# Substitutions in a minibinder against a RatA family toxin

A tryptophan on a β-strand stands out among the many nonpolar residues of this site. The target is a type II toxin-antitoxin system RatA family toxin from an unclassified Anderseniella, possibly a single domain of it. Nothing was tested in the laboratory: all structures and binding outcomes are computed.

Target sequence: MTVFHTTRRIAFAPEHLLAIVADVASYPAFLPLCTAARVWDEKDLGNDRRSFRASLDIEYPKLRLKETFVSDVVVDAKRLTIRATSNEGPVKHIDNRWLFSVARGGCDIDFHLDYQMSSRLLQMAMGSVFDIAVRKIMTAFEERAHVLEQDEV

Starting binder, 85 residues in two helices: GRSEEREEREEEAGEILEEIFEEGEEEFEAELRRRLRRRAGPRPSRRERRRRRRIIRRTMRELRRAQRFLLGANFLFFFRFDDFN

Predicted structure:
Amino acid sequence: MTVFHTTRRIAFAPEHLLAIVADVASYPAFLPLCTAARVWDEKDLGNDRRSFRASLDIEYPKLRLKETFVSDVVVDAKRLTIRATSNEGPVKHIDNRWLFSVARGGCDIDFHLDYQMSSRLLQMAMGSVFDIAVRKIMTAFEERAHVLEQDEV
Amino acid sequence: GRSEEREEREEEAGEILEEIFEEGEEEFEAELRRRLRRRAGPRPSRRERRRRRRIIRRTMRELRRAQRFLLGANFLFFFRFDDFN
């Protein structure tokens, strides 16, 4: 069951965006706060599908954030999907799904997140945190758009 | 040039995370305290007050660990896609 879902339209071809998201080893070069990435156990699954394991190190000392995210990843280049699952860390049964589809001017990216907390109380608390995060991100995006319009004069 | 833009984006990502974590913790702690007050009644003992403080501390530590894990990883993806627009 999806706990969080968001959609973004981006002016790039779906296959290009899928390649960027699937190239986890390159993340430290452009992804903020990502200090290291590793990919191993690559397998060809046939039918334009492949799998691998990946890890990301994320650091932000002000919040004492130093975490490693390990995932099992399946890339389906025919369906234009990426699925990343993890059973490690303080949160169990994380299931991230990406869908890339053709849209006017580029690509629609659908991102789905499913997770289970060890406690019903923490499950509710994380739902509230995600609601706050989406609201702040949308506000920041709207403010950036207004700034760019002002610079067109 | 390029390293300066990356450093600025990392600072922005960090500041937004700080706001999200702070607001989420405040809301959850307030709710947790309300629930514990309802269960305790009007005049809790000294032992009961110490027990509630321990429960609050433990629960808030668990929330902060979960916040860092889930938001840190997923939040960074939102900032990357914003660069393409």

Each step modifies the baseline, the best design so far, and is compared with it. Substitutions always refer to the binder.

## Step 1: E18F/A66N

E18F/A66N is predicted to be deleterious. In the baseline, binder Glu18 hydrogen-bonds to target Tyr60, and binder Ala66 rests against target Met117. Phenylalanine cannot make that bond, and asparagine adds polarity beside a methionine. Either could matter, but the variant cannot be placed reliably.

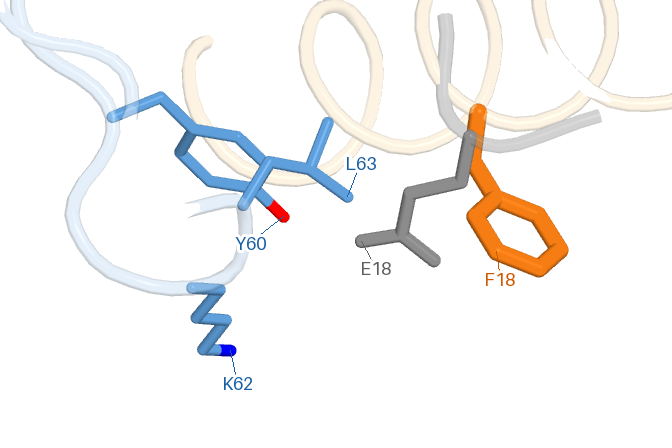
E18F beside target Tyr60, Lys62 and Leu63, with the old side chain gray, the new one orange and target residues blue. Each close-up shows one of several predicted models, with close polar atoms joined by dashes; the discussion ignores those that don't recur across predictions.

## Step 2: E10D/E12L

With E10D/E12L, predicted affinity is higher. Binder Glu10 lies against target Pro32 and Leu33, whereas the shorter Asp10 hydrogen-bonds to the Leu33 backbone. Binder Arg6 also gains a bond to the target Cys34 backbone. Position 12, also in the first helix, has no persistent contact in either form, so better anchoring of this target loop is the likelier explanation. Both substitutions enter the baseline.

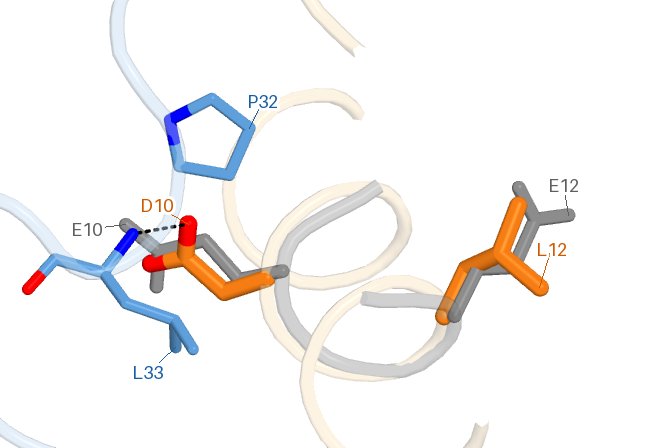
E10D/E12L with target Pro32 and Leu33.

## Step 3: G14V/E18W/F77M

G14V/E18W/F77M gives a much poorer predicted binder, with no dependable binding geometry. Valine adds bulk where binder Gly14 grazes target Leu33 and Tyr60, and tryptophan replaces the carboxylate bonded to Tyr60. Methionine replaces a second-helix ring that meets target Tyr27 and Trp98. Their effects cannot be separated.

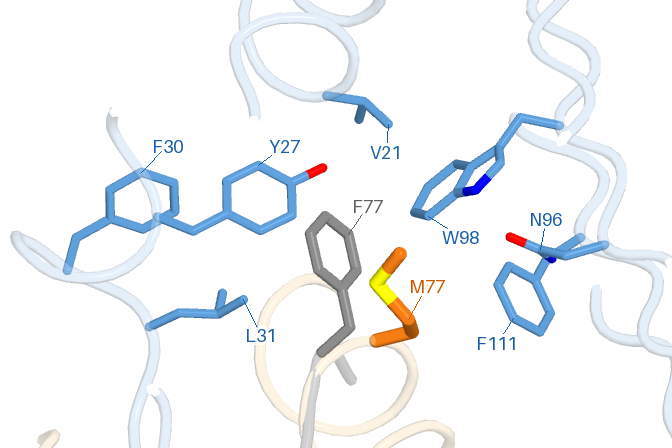
F77M near target Tyr27, Phe30, Trp98 and Phe111.

## Step 4: G14W/F69I/F81E

G14W/F69I/F81E is computed to be unfavorable. Baseline Phe69 sits against the target's own Phe69, Pro90, Val91 and Ile94, while binder Phe81 lies among target Ile10, Leu17, Trp98 and Ile109. A charge in that nonpolar pocket is plausibly costly, as is crowding at position 14, but the variant's placement is too uncertain to tell.

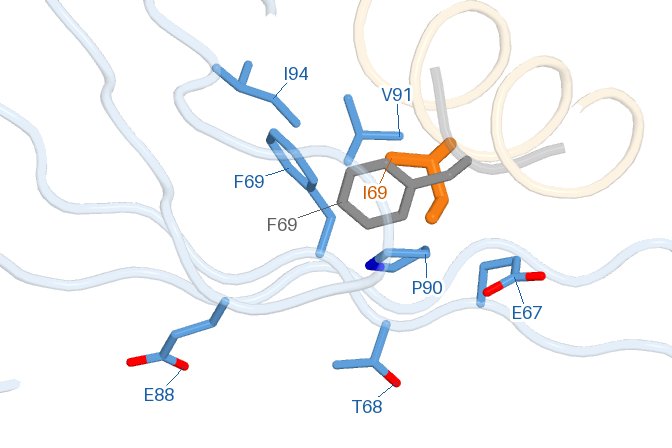
F69I near target Phe69, Pro90, Val91 and Ile94.

## Step 5: R6S/E19M/F69W

Predicted affinity is lower for R6S/E19M/F69W. Serine probably cannot match the reach of binder Arg6 to the backbone of target Pro28, Ala29 and Cys34. Methionine gives up the salt bridge from binder Glu19 to target Lys136, and tryptophan enlarges the ring at position 69. No trustworthy complex emerges to distinguish these explanations.

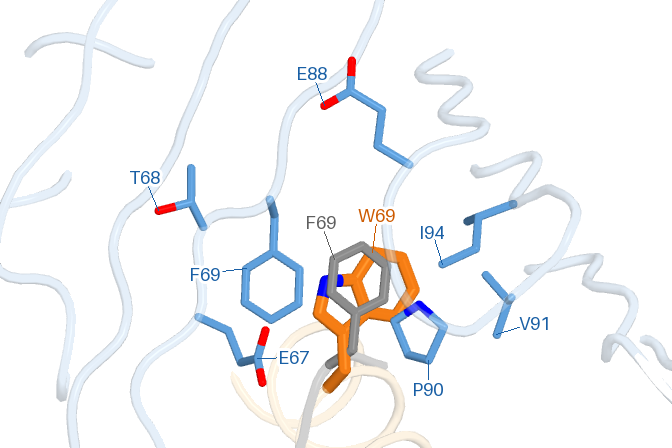
F69W near target Phe69, Pro90, Val91 and Ile94.

## Step 6: R6K/R68F

R6K/R68F is predicted to be strongly beneficial. Binder Arg68 forms a salt bridge with target Glu67 but also lies near the like-charged target Arg64. Phe68 instead spreads across target Ile58, Glu59, Tyr60, Leu65, Lys66 and Glu67, probably burying more surface while relieving repulsion. Binder Lys6 settles along target Ala29 to Leu31 and bonds to the Leu31 and Cys34 backbone. Either may drive the gain, and both are carried forward.

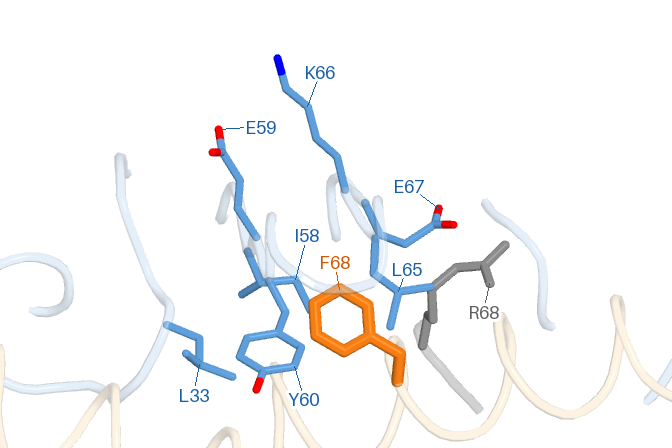
R68F with target Ile58, Tyr60, Leu65 and Glu67.

## Step 7: F78Y/R80I

F78Y/R80I is predicted to be neutral. Binder Phe78 only brushes target Arg8, whereas Tyr78 forms a backbone hydrogen bond with it and meets target Val134, Ile137 and Met138. Ile80 keeps the arginine's contact with target Phe30 and adds Ile20, Val21 and Tyr27. Binder Leu63 loses target Ala125 and Met126, which may offset these additions. The baseline stays.

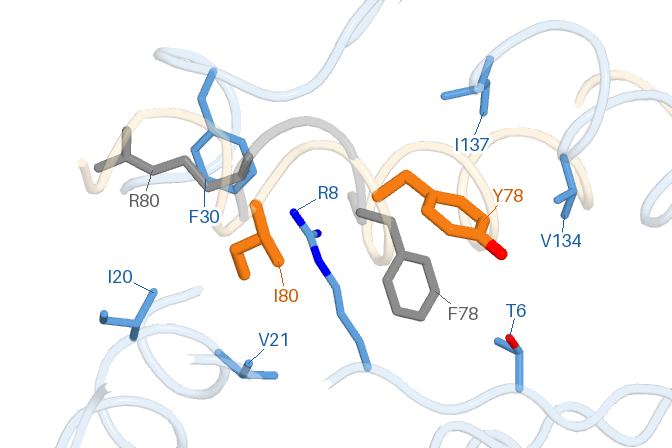
F78Y/R80I with target Arg8, Ile20, Val21, Phe30, Val134 and Ile137.

## Step 8: L63I/F77A

L63I/F77A leaves predicted affinity essentially unchanged and is not retained. Binder Ile63 keeps the leucine's contacts with target Leu122 and Ala125 but loses Met126. Ala77 still touches target Trp98, suggesting that a ring at position 77 is dispensable in this baseline.

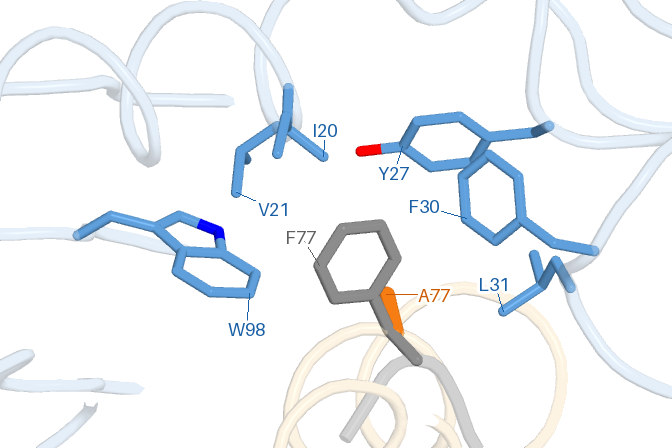
F77A near target Tyr27, Phe30 and Trp98.

## Step 9: K6Y/R65E/F78G

K6Y/R65E/F78G is computed to be highly unfavorable, and its position on the target is unresolved. Tyrosine removes the binder Lys6 amine from the target loop. Glutamate puts a like charge where binder Arg65 pairs with target Glu67. Phe78 has little contact to lose, but glycine could weaken the binder's second helix.

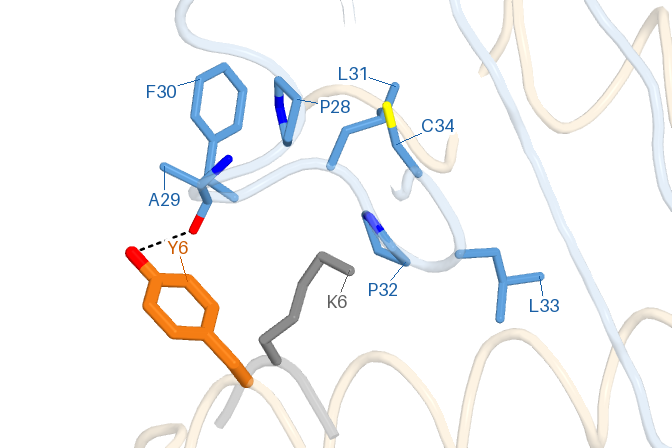
K6Y beside the target segment from Pro28 to Cys34.

## Step 10: A13I/Q67Y

Predicted affinity is far lower with A13I/Q67Y. Binder Ala13 fits against target Pro32 and Leu33, while Ile13 trades Leu33 for Phe141. Tyr67 keeps the glutamine's contact with target Met126 and adds Val129 and Ala133. However, binder Ile16 loses target Ile137, and binder Phe21 loses target Leu63 and Leu65. The added bulk may displace the first helix.

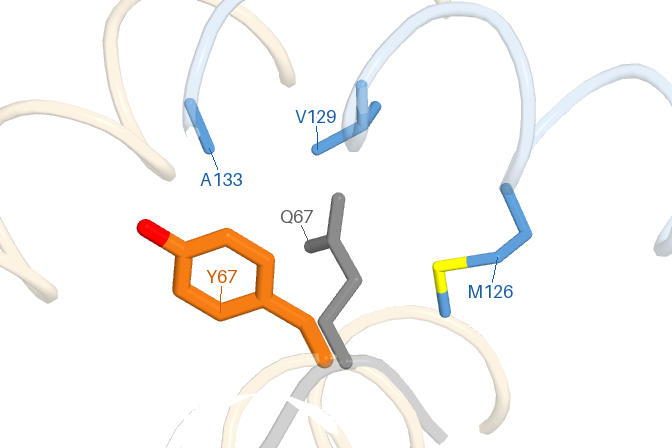
Q67Y with target Met126, Val129 and Ala133.

## Step 11: E8D/F68Y/F78R

E8D/F68Y/F78R is predicted to be severely deleterious. Binder Tyr68 bonds to the target Pro32 backbone and touches Leu33, Ile58 and Leu65, but abandons the phenylalanine's contacts with Glu59, Tyr60, Lys66 and Glu67. Binder Arg78 brings positive charge near target Arg8, and Asp8 loses a marginal contact with target Arg144. Both the shifted ring and the repulsion plausibly contribute.

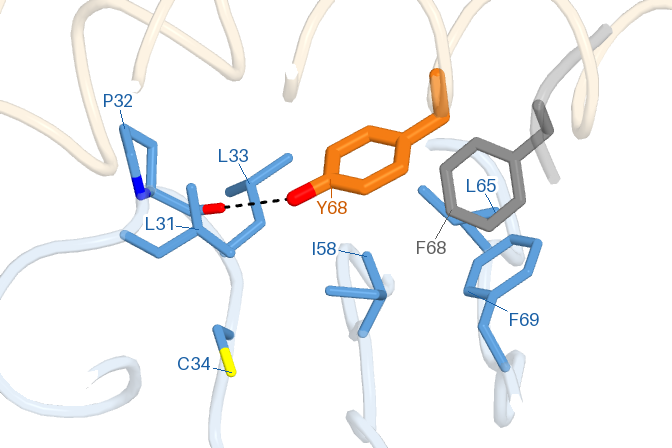
F68Y with target Pro32, Leu33, Ile58 and Leu65.

## Step 12: L76M/F79Q

For L76M/F79Q, the computed effect is negligible. Binder Leu76 scarcely reaches target Leu31, and Met76 contacts Pro32 instead. Gln79 preserves the phenylalanine's contact with target Pro32 and adds Phe141. The extra contacts bring no clear benefit, and the baseline stands.

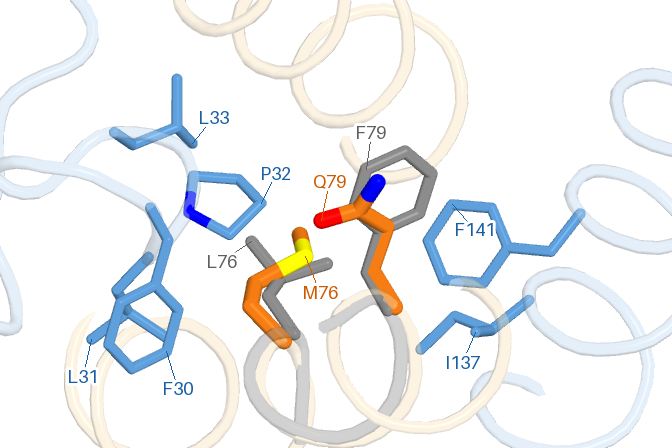
L76M/F79Q near target Leu31, Pro32 and Phe141.

## Step 13: R64Q/F79M

R64Q/F79M is neither a better nor a poorer predicted binder, and is set aside. Binder Gln64 touches target Leu65 as the arginine does, while Met79 meets target Pro32 and Phe141. Together with step 12, this suggests that position 79 need not be aromatic.

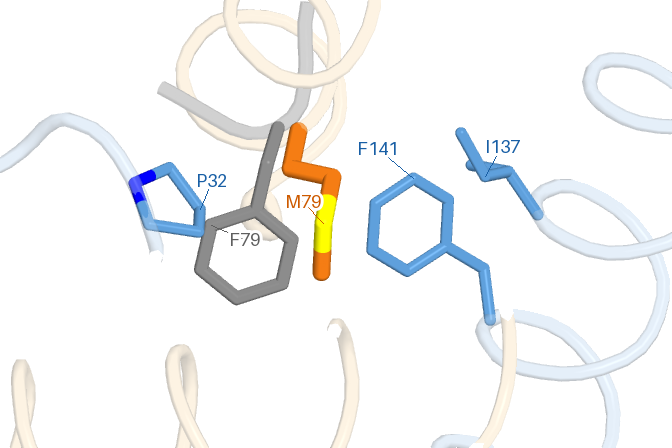
F79M with target Pro32, Ile137 and Phe141.

## Step 14: E15K/G24V/L76I

E15K/G24V/L76I is computed to be favorable. Where binder Leu76 makes only glancing contact, Ile76 nestles among target Val21, Tyr27, Phe30 and Trp98. Binder Val24 reaches target Val129, whereas the glycine has no lasting partner. Position 15 remains at the fringe of target Tyr60. Added nonpolar burial is a reasonable explanation, though no substitution is isolated. All three join the baseline.

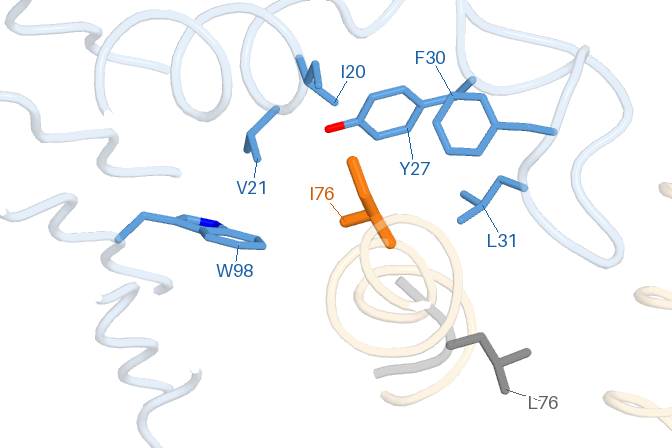
L76I near target Val21, Tyr27, Phe30 and Trp98, with the old binder superimposed on the new pose.

## Step 15: E18Q/R65W/I76K

E18Q/R65W/I76K is a far poorer predicted binder, with no credible docked arrangement. It removes the charges that pair binder Glu18 with target Lys62 and binder Arg65 with target Glu67. It also introduces lysine where binder Ile76 fills an aromatic pocket, in which a charge would probably be costly to bury.

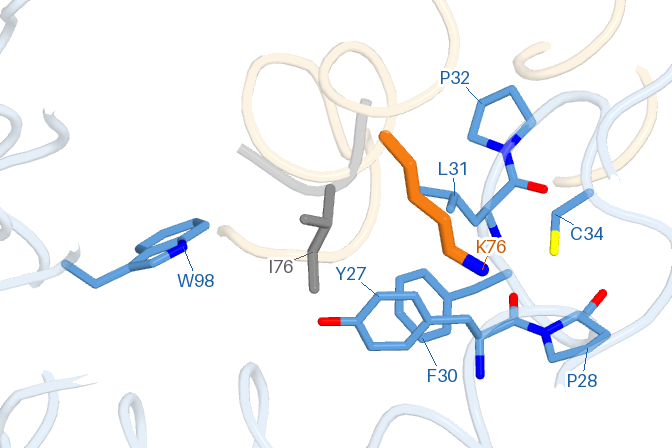
I76K near target Tyr27, Phe30 and Trp98, with the variant superimposed on the earlier design's pose.

## Step 16: R65K/F81L

R65K/F81L lowers predicted affinity. Binder Lys65 only skims target Glu67 and Pro90, losing the arginine's salt bridge. Leu81 retains target Trp98 and Ile109 but falls short of Ile10, Leu17 and Val21. Both conservative replacements appear too small for their sites, and neither is kept.

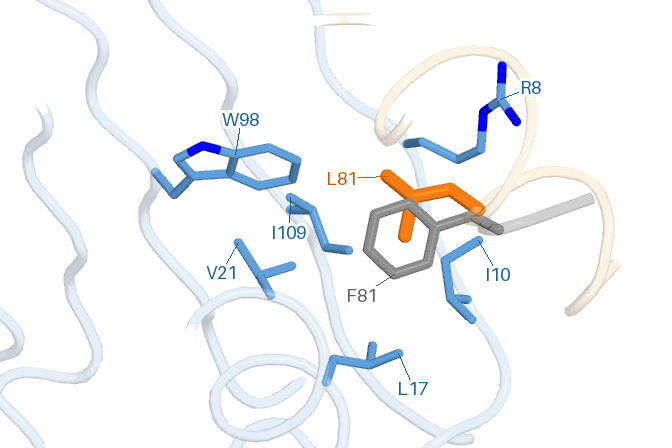
F81L with target Ile10, Leu17, Val21, Trp98 and Ile109.

## Final design

The best design comes from step 14. It carries R6K/E10D/E12L/E15K/G24V/R68F/L76I, has a confidently modelled interface, and is a far better predicted binder than the start.

Final sequence: GRSEEKEERDELAGKILEEIFEEVEEEFEAELRRRLRRRAGPRPSRRERRRRRRIIRRTMRELRRAQFFLLGANFIFFFRFDDFN

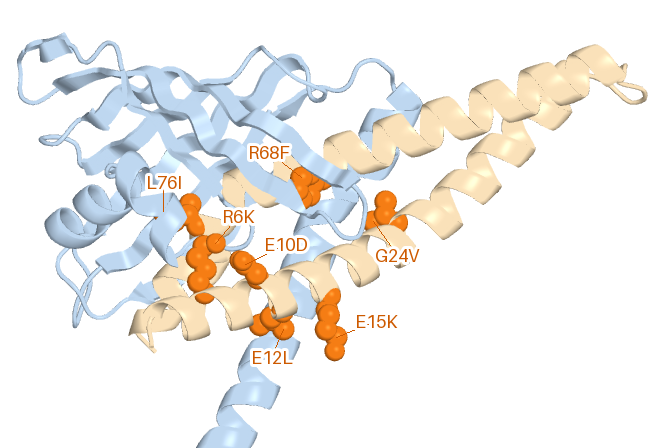
The final complex, with the target pale blue, the binder pale orange and side chains that differ from the start as orange spheres.

## What the predictions favor

Because substitutions come in groups, individual preferences are inferences. The predictions favor nonpolar side chains along the binder's second helix: Phe68 across target Ile58 to Tyr60 and Leu65, Phe69 by target Pro90 and Ile94, and Ile76 and Phe81 around target Trp98. On the first helix, they favor a small residue at 13 and Val24 against target Val129.

Polar anchors complete the modelled interface. Binder Lys6 and Asp10 bond to the backbone of the target's Leu31 to Cys34 loop, binder Glu18 engages target Tyr60 and Lys62, and binder Arg65 pairs with target Glu67. Binder positions 63, 64, 77, 79 and 80 appear more tolerant.

The predictions argue against charges at binder positions 76 and 81, positive charge near target Arg8, added bulk at binder positions 13, 14 and 67, and removal of the polar anchors. Extra contacts alone do not ensure higher predicted affinity, especially when others are lost elsewhere.